# Substitutions in a minibinder against RimM

The target is ribosome maturation factor RimM from Alcaligenaceae.

Target sequence: MLVPPAVDANPPEDLVELGRIVESFGVQGWLKVQAHSQSDTLVKAKKWWLRKHDPRAATEAGQPSWSGATMSATVLSAKPHGSTLVASWSGLSDRDQADAWRNWSVWLPRSAFPKTTDDEFYWVDLVGCELTAEGGVVLGKVAEVLDNGAHAILRVQRYAAPGSEPAEGEVSGNVPGAESDPWQRDAKGRIQEVLVPFVDAFVGTVDIAAKRIDTTWPVDF

Starting binder: HHHHHHRIKRIIIKILKIILEKARENGDPDLFRIVMQLLILILDPEELEEFVEWLKKNRSRFRQ

Backbone model:
Amino acid sequence: MLVPPAVDANPPEDLVELGRIVESFGVQGWLKVQAHSQSDTLVKAKKWWLRKHDPRAATEAGQPSWSGATMSATVLSAKPHGSTLVASWSGLSDRDQADAWRNWSVWLPRSAFPKTTDDEFYWVDLVGCELTAEGGVVLGKVAEVLDNGAHAILRVQRYAAPGSEPAEGEVSGNVPGAESDPWQRDAKGRIQEVLVPFVDAFVGTVDIAAKRIDTTWPVDF
Amino acid sequence: HHHHHHRIKRIIIKILKIILEKARENGDPDLFRIVMQLLILILDPEELEEFVEWLKKNRSRFRQ
Repeated sequence: MLVPPAVDANPPEDLVELGRIVESFGVQGWLKVQAHSQSDTLVKAKKWWLRKHDPRAATEAGQPSWSGATMSATVLSAKPHGSTLVASWSGLSDRDQADAWRNWSVWLPRSAFPKTTDDEFYWVDLVGCELTAEGGVVLGKVAEVLDNGAHAILRVQRYAAPGSEPAEGEVSGNVPGAESDPWQRDAKGRIQEVLVPFVDAFVGTVDIAAKRIDTTWPVDF
Repeated sequence: HHHHHHRIKRIIIKILKIILEKARENGDPDLFRIVMQLLILILDPEELEEFVEWLKKNRSRFRQ
């Protein structure tokens, strides 16, 4: 008896998006998946979570990039296929069934990721870290990790008044009344961002537990 | 092609640096940001080190 994909009423709280279903593969219900990252982790997993991508939700501040119920699927087989991967789920047996999942995103819980060595970091763990620039100046918070094909690049949302929080216990006044909006914004209200390459030349200590990344990146760029 | 020395990337980098300077001089922060992001996206780690040193050497010209 094959259990088909179904709503998960209590999905894991630590789900991370790892890929997108792009099309059916063959005529027997296989799916082709474009992984964003962690394709080996997807291939090894026996259960995937699925969310329907919603670009409208992704354009609104504080909104998730998906809508509707979270589904789960039992993975019978998964394997690399060129630059993608292909998978067979329990309960999918033909192309029409597989095609119904086009454009759904694939998620796994962070707790299911393999442990890394001390010098390896999952990109999901870098998001949300505070980043310091040269001189220990707190620059902002990592919002996203980009891949230019050669190395990771951190997209950092800048705090207002860079360098306003000295690290040495000095009591310095942050902007009074900044409880609701810590960000540096342009005249159109957009949060200013800086790209910081995640490479050894600029990156020092990475402390995931403390959510802190120390760099020598220039403050004013 | 030895008459085509592989200098196209170096030329592009030089042009982008000129545009970066002009964007700052003309007070065009959107252009400055776009060009800065392009440079960060295309440079390899060694080129990034050189670029950052160039920025630091010319800091007064870019902080306006």

All structures and outcomes here are computational predictions, and none has been tested by experiment.

## The nonpolar center and the acidic edge

Introduced together, Met36 to Ala, Leu41 to Phe and Leu48 to Glu are a large setback for predicted binding. In the starting binder, which is the working design, Met36 rests on target Phe221, Leu41 on target Leu195, and Leu48 on target Pro197 and Phe202. The mutant cannot be placed reliably on the target. Burying a carboxylate at position 48 is a plausible cause, although the other substitutions also reshape nonpolar contacts.

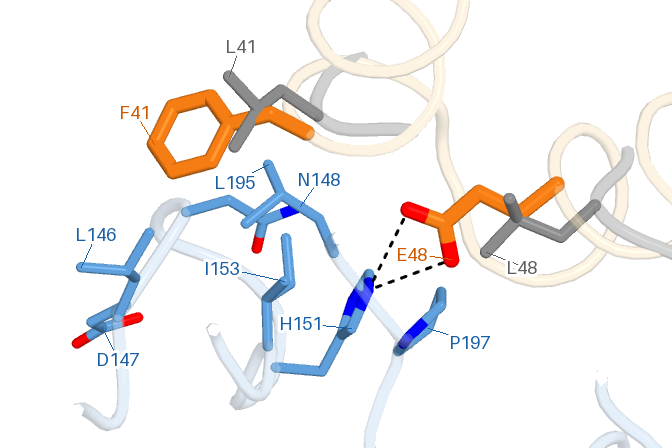
Binder Leu41 to Phe and Leu48 to Glu near target Asn148, Leu195 and Pro197, with old side chains gray, new ones orange and target residues blue. Throughout, dashed lines are the polar contacts of just the one model drawn; only those that persist from model to model count as bonds in the text.

Asp30 to Gln with Arg59 to His is evaluated next, and the predicted effect is strongly unfavorable. Binder Asp30 forms a salt bridge with target Arg190, despite lying near the like-charged target Asp186. On helix 3, binder Arg59 pairs with target Glu134 and Asp220. The new side chains are largely uncharged, so losing those pairings may explain why no dependable pose emerges.

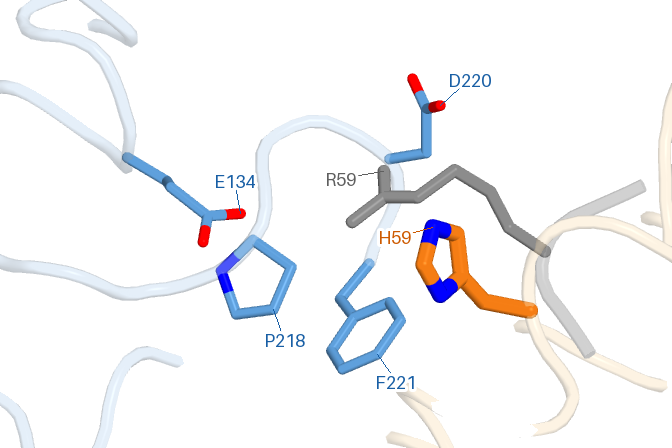
Binder Arg59 to His beside target Glu134, Pro218, Asp220 and Phe221.

The mutant with Arg59 to Glu and Arg63 to Leu is predicted to bind worse than the working design. Glu59 brings negative charge toward the target's acidic edge and finds no lasting partner. Leu63, like the arginine it replaces, only grazes target Asp220. Binder Asp30 also loses its salt bridge, and binder Val52 leaves target Pro218, so the cost may extend beyond position 59.

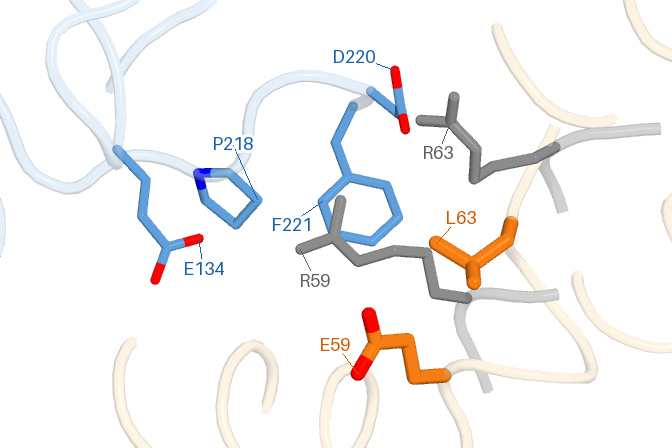
Binder Arg59 to Glu and Arg63 to Leu near target Glu134, Asp220 and Phe221.

Pro45 to Ala and Lys56 to Ile together are a neutral change for modelled binding. Position 45 shifts from target His151 to Val199, while position 56 trades a salt bridge with target Glu134 for packing on target Pro218. Helix 2 gains hydrogen bonds to the target, but the Asp30 salt bridge and some helix 3 packing disappear. These changes may cancel, and the working design stays as it is.

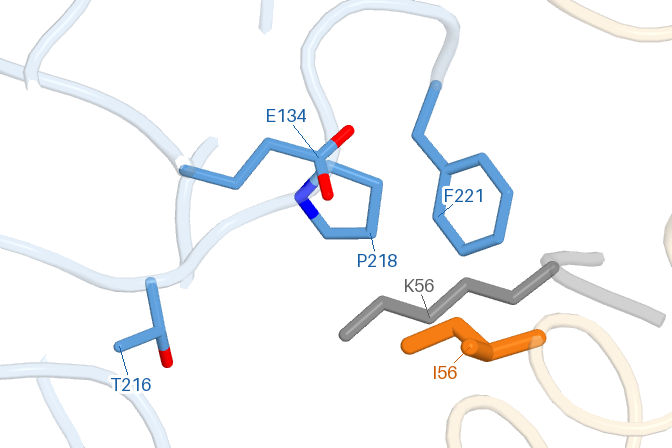
Binder Lys56 to Ile among target Glu134, Thr216, Pro218 and Phe221.

For Ile40 to Thr, Leu43 to Tyr and Leu48 to Phe, the computed call is strongly unfavorable. Binder Ile40 nestles among target Ile153, Leu195, Pro197 and Trp217, whereas loop residue Leu43 makes only slight contact. The mutant has no trustworthy bound structure. A smaller, polar threonine would fill that hydrophobic site poorly, and a ring at 48 may crowd the neighboring surface.

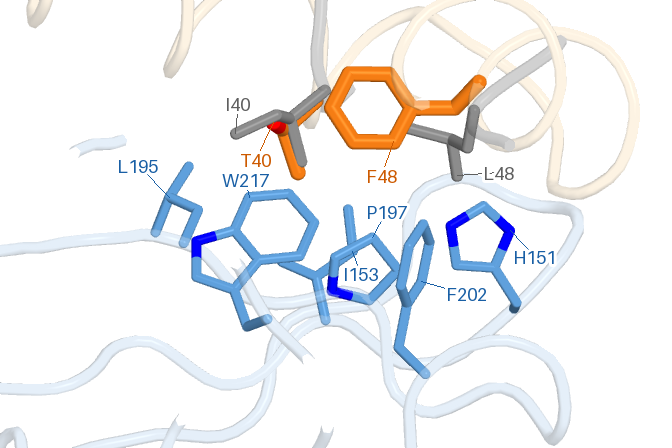
Binder Ile40 to Thr and Leu48 to Phe near target Ile153, Leu195, Pro197, Phe202 and Trp217.

Compared with the working design, the mutant combining Gln37 to Met, Pro45 to Phe and Leu48 to Ile has weaker predicted binding. Met37 stays on target Leu195, Ile48 stays on target Pro197 and Phe202, and Phe45 moves from target His151 to Val199. The backbone of binder Leu43 gains hydrogen bonds to target Asn148 and His151, while the Asp30 salt bridge is lost. These contacts offer no clear cause for the decline.

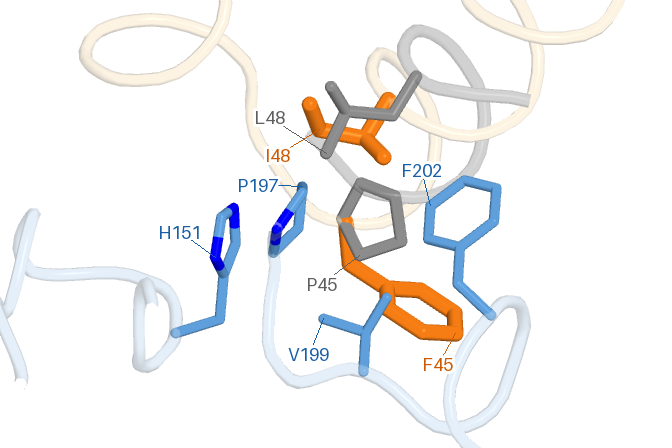
Binder Leu48 to Ile and Pro45 to Phe with target His151, Pro197, Val199 and Phe202.

## Helix 3 and the target's C-terminal loop

Leu55 to Arg, Lys56 to Phe and Arg59 to His together are a major setback for expected binding, and the pose becomes uncertain. In the working design, Leu55 lies against target Phe221, and Lys56 and Arg59 both pair with target Glu134. The mutant removes both basic partners and puts a charge at a nonpolar contact. Since Lys56 was replaced earlier without net cost, its salt bridge alone is an unlikely explanation.

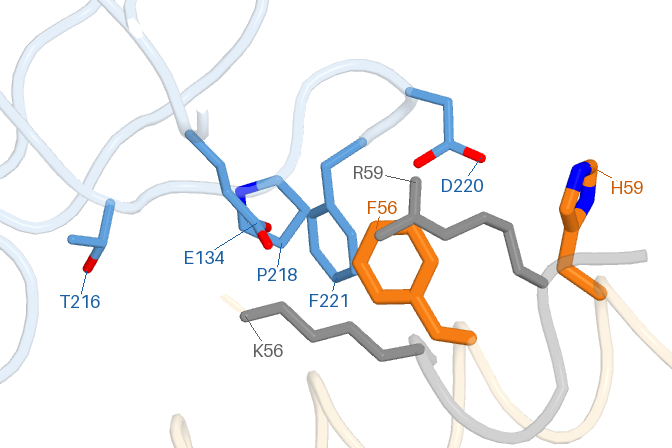
Binder Lys56 to Phe and Arg59 to His near target Glu134, Pro218, Asp220 and Phe221.

The prediction for Gln37 to Arg with Arg59 to Gln is unfavorable. Arg37 still leans on target Leu195, but Gln59 holds no persistent contact where arginine bridged target Glu134 and Asp220. That loss is the most visible change, though a new charge beside the target's leucine could also contribute.

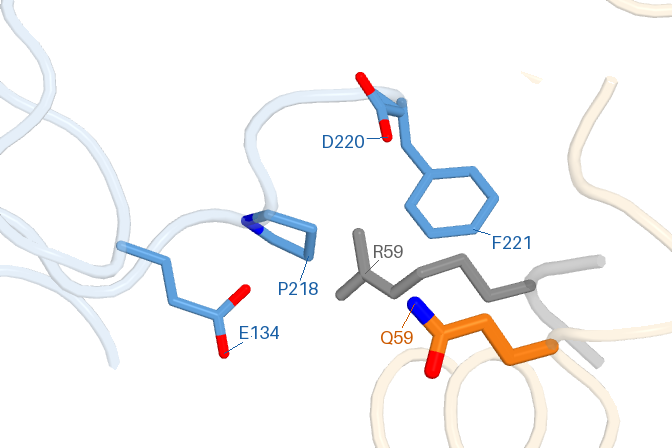
Binder Arg59 to Gln beside target Glu134 and Asp220.

The mutant carrying Asp30 to His, Leu55 to Tyr and Arg59 to Glu is judged about equivalent to the working design in predicted binding, and is not kept. His30 and Glu59 give up the original salt bridges, while Tyr55 remains on target Phe221. Binder Leu43 gains a backbone hydrogen bond to target Asn148, Pro45 reaches target Val199, and Leu48 reaches target His151, although Val52 and Phe62 lose packing. Arg59 is therefore replaceable in some settings, perhaps when other contacts compensate.

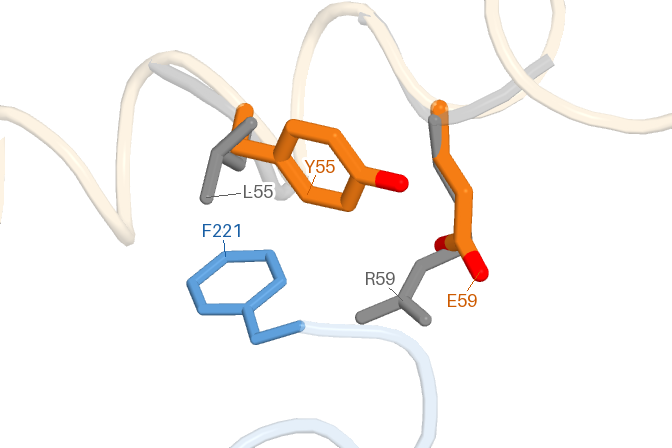
Binder Arg59 to Glu and Leu55 to Tyr near target Phe221, with the old binder superimposed on the new pose.

## Around the loop between helices 2 and 3

Introduced together, Leu41 to Ile, Glu49 to Gly and Leu55 to Ile are a setback for computed binding. Ile41 preserves the backbone hydrogen bond to target Asn148 and the packing on target Leu195, and Ile55 touches target Pro218 as well as Phe221. Gly49 loses the contact with target Ala201, and the Asp30 salt bridge also goes. Glycine's flexibility may additionally loosen helix 3.

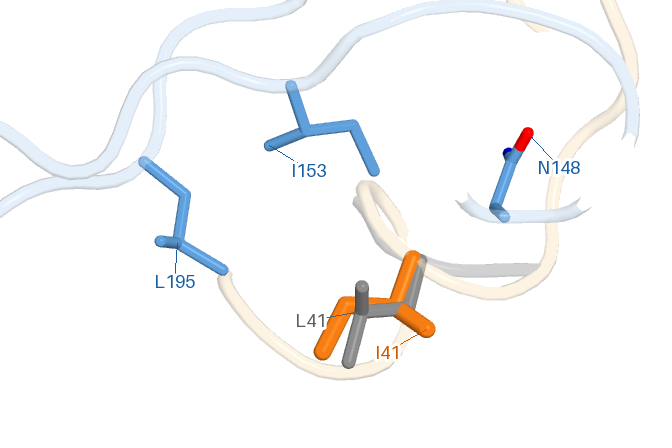
Binder Leu41 to Ile beside target Asn148, Ile153 and Leu195.

Leu43 to Met with Glu49 to Ile receives a favorable prediction, and this mutant becomes the working design. Where Leu43 only brushed target Asn148 and His151, Met43 hydrogen-bonds to both through its backbone. Ile49 keeps the contact with target Ala201, whose methyl group plausibly suits a nonpolar partner. Binder Pro45 adds target Val199 and Leu48 adds target His151, while the Asp30 salt bridge is lost. The same backbone bonds appeared earlier with leucine at 43, so they cannot simply be credited to methionine.

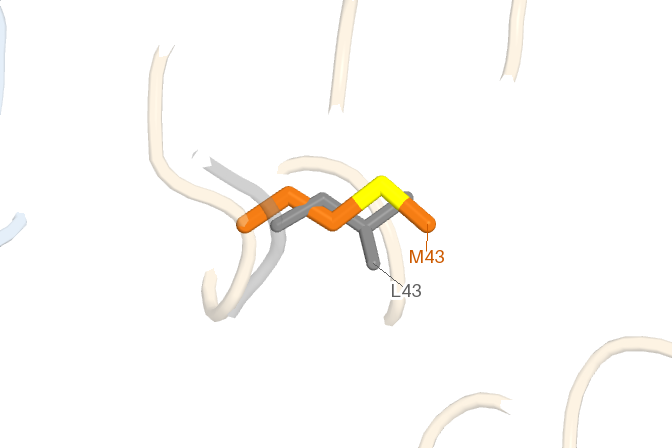
Binder Leu43 to Met, with no target residue near enough to be shown.

## Helix 2 and its neighbors

Against this new working design, the mutant with Arg33 to Tyr, Met36 to His and Gln37 to Asn is predicted to bind worse. Tyr33 settles on target Gln192, which arginine scarcely reached, and His36 skims target Trp217 where methionine now has no stable contact. Asn37 stays on target Leu195 but lacks the hydrogen bond that Gln37 makes to the backbone of target Glu193 in the working design. That missing bond may contribute.

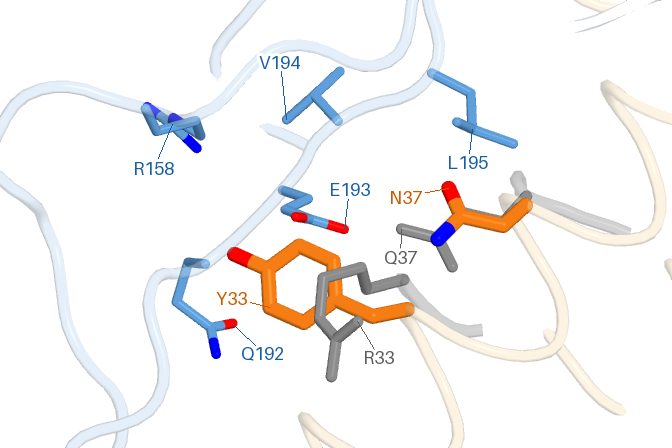
Binder Gln37 to Asn and Arg33 to Tyr near target Arg158, Gln192, Glu193 and Leu195.

Phe32 to Leu, Leu48 to Phe and Leu55 to Met together are a large setback for predicted binding. In the working design, Phe32 and Leu55 both contact target Phe221, and Leu48 fits against target His151, Pro197 and Phe202. No reliable complex is obtained. Phenylalanine at 48 again accompanies this result, which suggests limited room, though altered packing on target Phe221 could matter too.

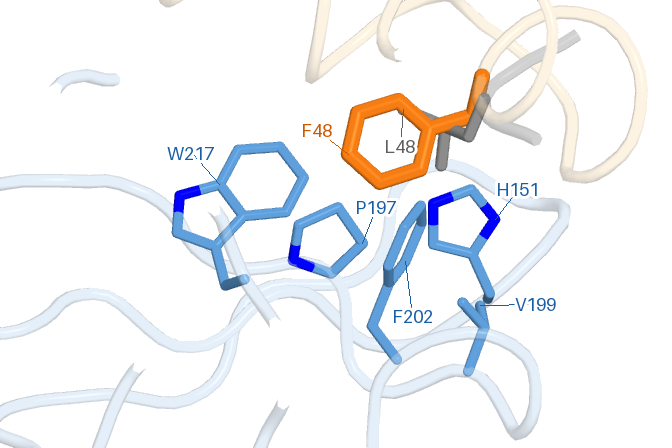
Binder Leu48 to Phe among target His151, Pro197, Val199, Phe202 and Trp217.

For Phe32 to Tyr, Arg33 to Tyr and Gln37 to Asn, the modelled effect is favorable, and all three enter the working design. Tyr32 keeps the packing on target Phe221 and adds packing and a hydrogen bond with target Asp220. Tyr33 hydrogen-bonds to target Arg158 and lies against target Gln192, Val194 and Phe221. Asn37 bonds to the backbone of target Glu193 and Leu195. Binder Pro29 and Asp30 also gain contacts, while Leu55 leaves target Phe221.

The same substitutions at 33 and 37 fared worse alongside His36 and Phe32. Their value thus seems to depend on their neighbors, and Tyr32 may help seat this end of the helix.

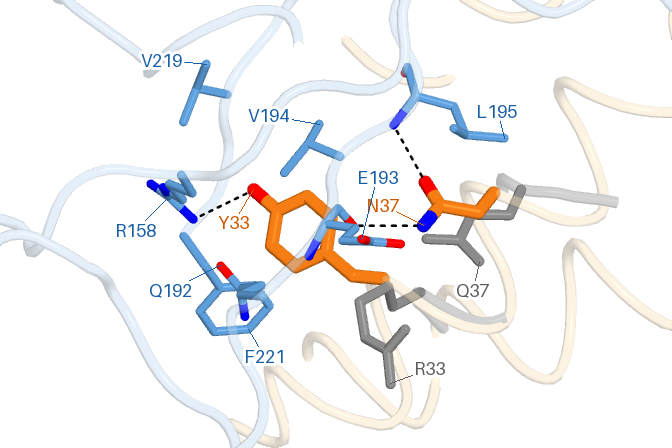
Binder Arg33 to Tyr and Gln37 to Asn with target Arg158, Gln192, Glu193, Val194, Leu195 and Phe221.

The mutant with Met36 to His and Arg63 to Ala is roughly equivalent in predicted binding, so the working design is unchanged. Position 36 moves its faint contact from target Trp217 to Phe221, and Ala63 just reaches target Asp220 and Phe221, where arginine had no steady partner. Binder Leu55, Lys56 and Arg59 now pack on target Phe221, while Pro29 and Asp30 lose their recent gains. The exchange appears even, and histidine at 36 is tolerated here.

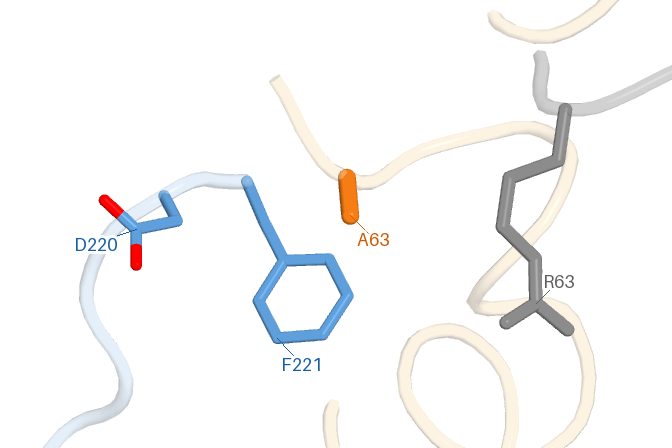
Binder Arg63 to Ala near target Asp220 and Phe221, with the old binder superimposed on the new pose.

Asp28 to Phe, Tyr33 to Ile and Leu48 to Phe together are a severe setback for expected binding, leaving the binder's position unresolved. Binder Asp28 only grazes target Phe221, but isoleucine at 33 cannot reproduce tyrosine's hydrogen bond to target Arg158. The ring at 48 may again crowd target Pro197 and Phe202, though its effect is never isolated.

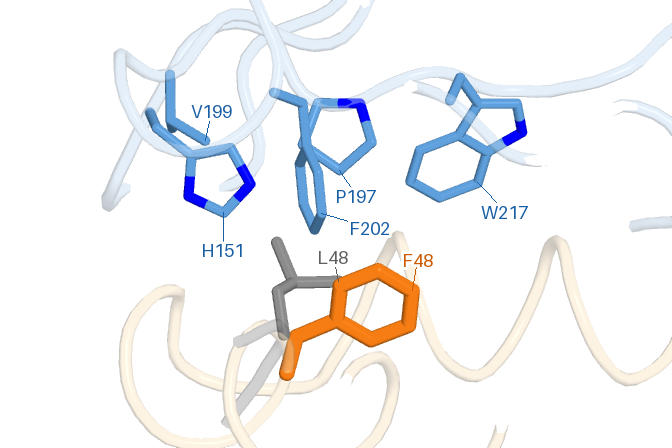
Binder Leu48 to Phe facing target His151, Pro197, Phe202 and Trp217.

For Tyr32 to Leu, Pro45 to Arg and Ile49 to Tyr, the predicted call is strongly unfavorable. Leu32 retains target Phe221 but loses the hydrogen bond and packing with target Asp220. Arg45 keeps target Val199 and loses target His151, while Tyr49 spans target Val199 and Ala201. Binder Pro29 and Asp30 lose their contacts, and Met36 and Leu55 return to target Phe221. The start of helix 2 appears less well anchored, although the new charge at 45 may share responsibility.

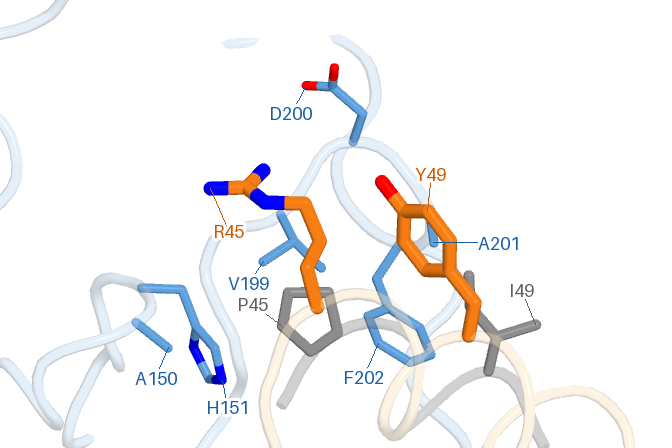
Binder Pro45 to Arg and Ile49 to Tyr near target His151, Val199, Asp200 and Ala201.

## What RimM wants from a binder

The best design carries Phe32 to Tyr, Arg33 to Tyr, Gln37 to Asn, Leu43 to Met and Glu49 to Ile. It has a confidently modelled interface and is predicted to bind far better than the starting binder.

Final binder: HHHHHHRIKRIIIKILKIILEKARENGDPDLYYIVMNLLILIMDPEELIEFVEWLKKNRSRFRQ

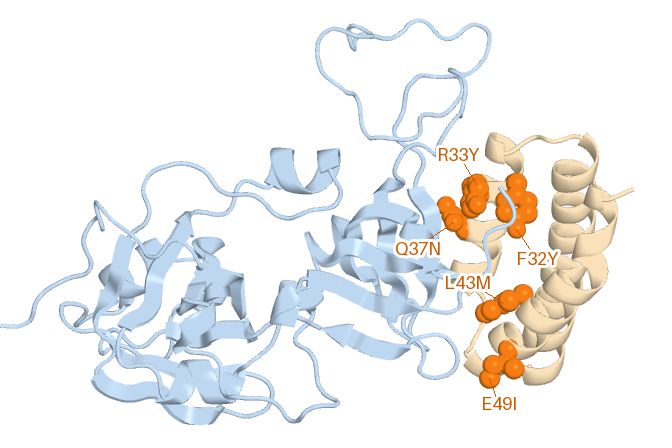
The final complex, with the target pale blue, the binder pale orange and side chains that differ from the start shown as orange spheres.

The predictions favor an aliphatic center. Binder Ile40, Leu41, Leu48 and Val52 cover the surface formed by target Ile153, Leu195, Pro197, Phe202 and Trp217. Beside them, binder Pro45 and Ile49 meet target Val199 and Ala201, and the backbone from positions 40 to 43 hydrogen-bonds to target Asn148 and His151.

Along helix 2, they favor side chains that can both pack and hydrogen-bond, taken as a set: Tyr32 at target Asp220 and Phe221, Tyr33 at target Arg158 and Val194, and Asn37 along the target strand at Glu193 and Leu195. The acidic edge suits positive charge, with binder Arg59 pairing with target Glu134 and Asp220, and binder Arg24 also reaching Asp220. The original salt bridges of binder Asp30 and Lys56 appear dispensable.

The predictions disfavor mutants with a charged or aromatic residue at 48, threonine at 40, glycine at 49, or an aliphatic replacement for either tyrosine. Replacing Arg59 is usually costly as well. Because every mutant combines substitutions, these preferences are inferences, best supported where a pattern recurs, as it does for keeping leucine at 48.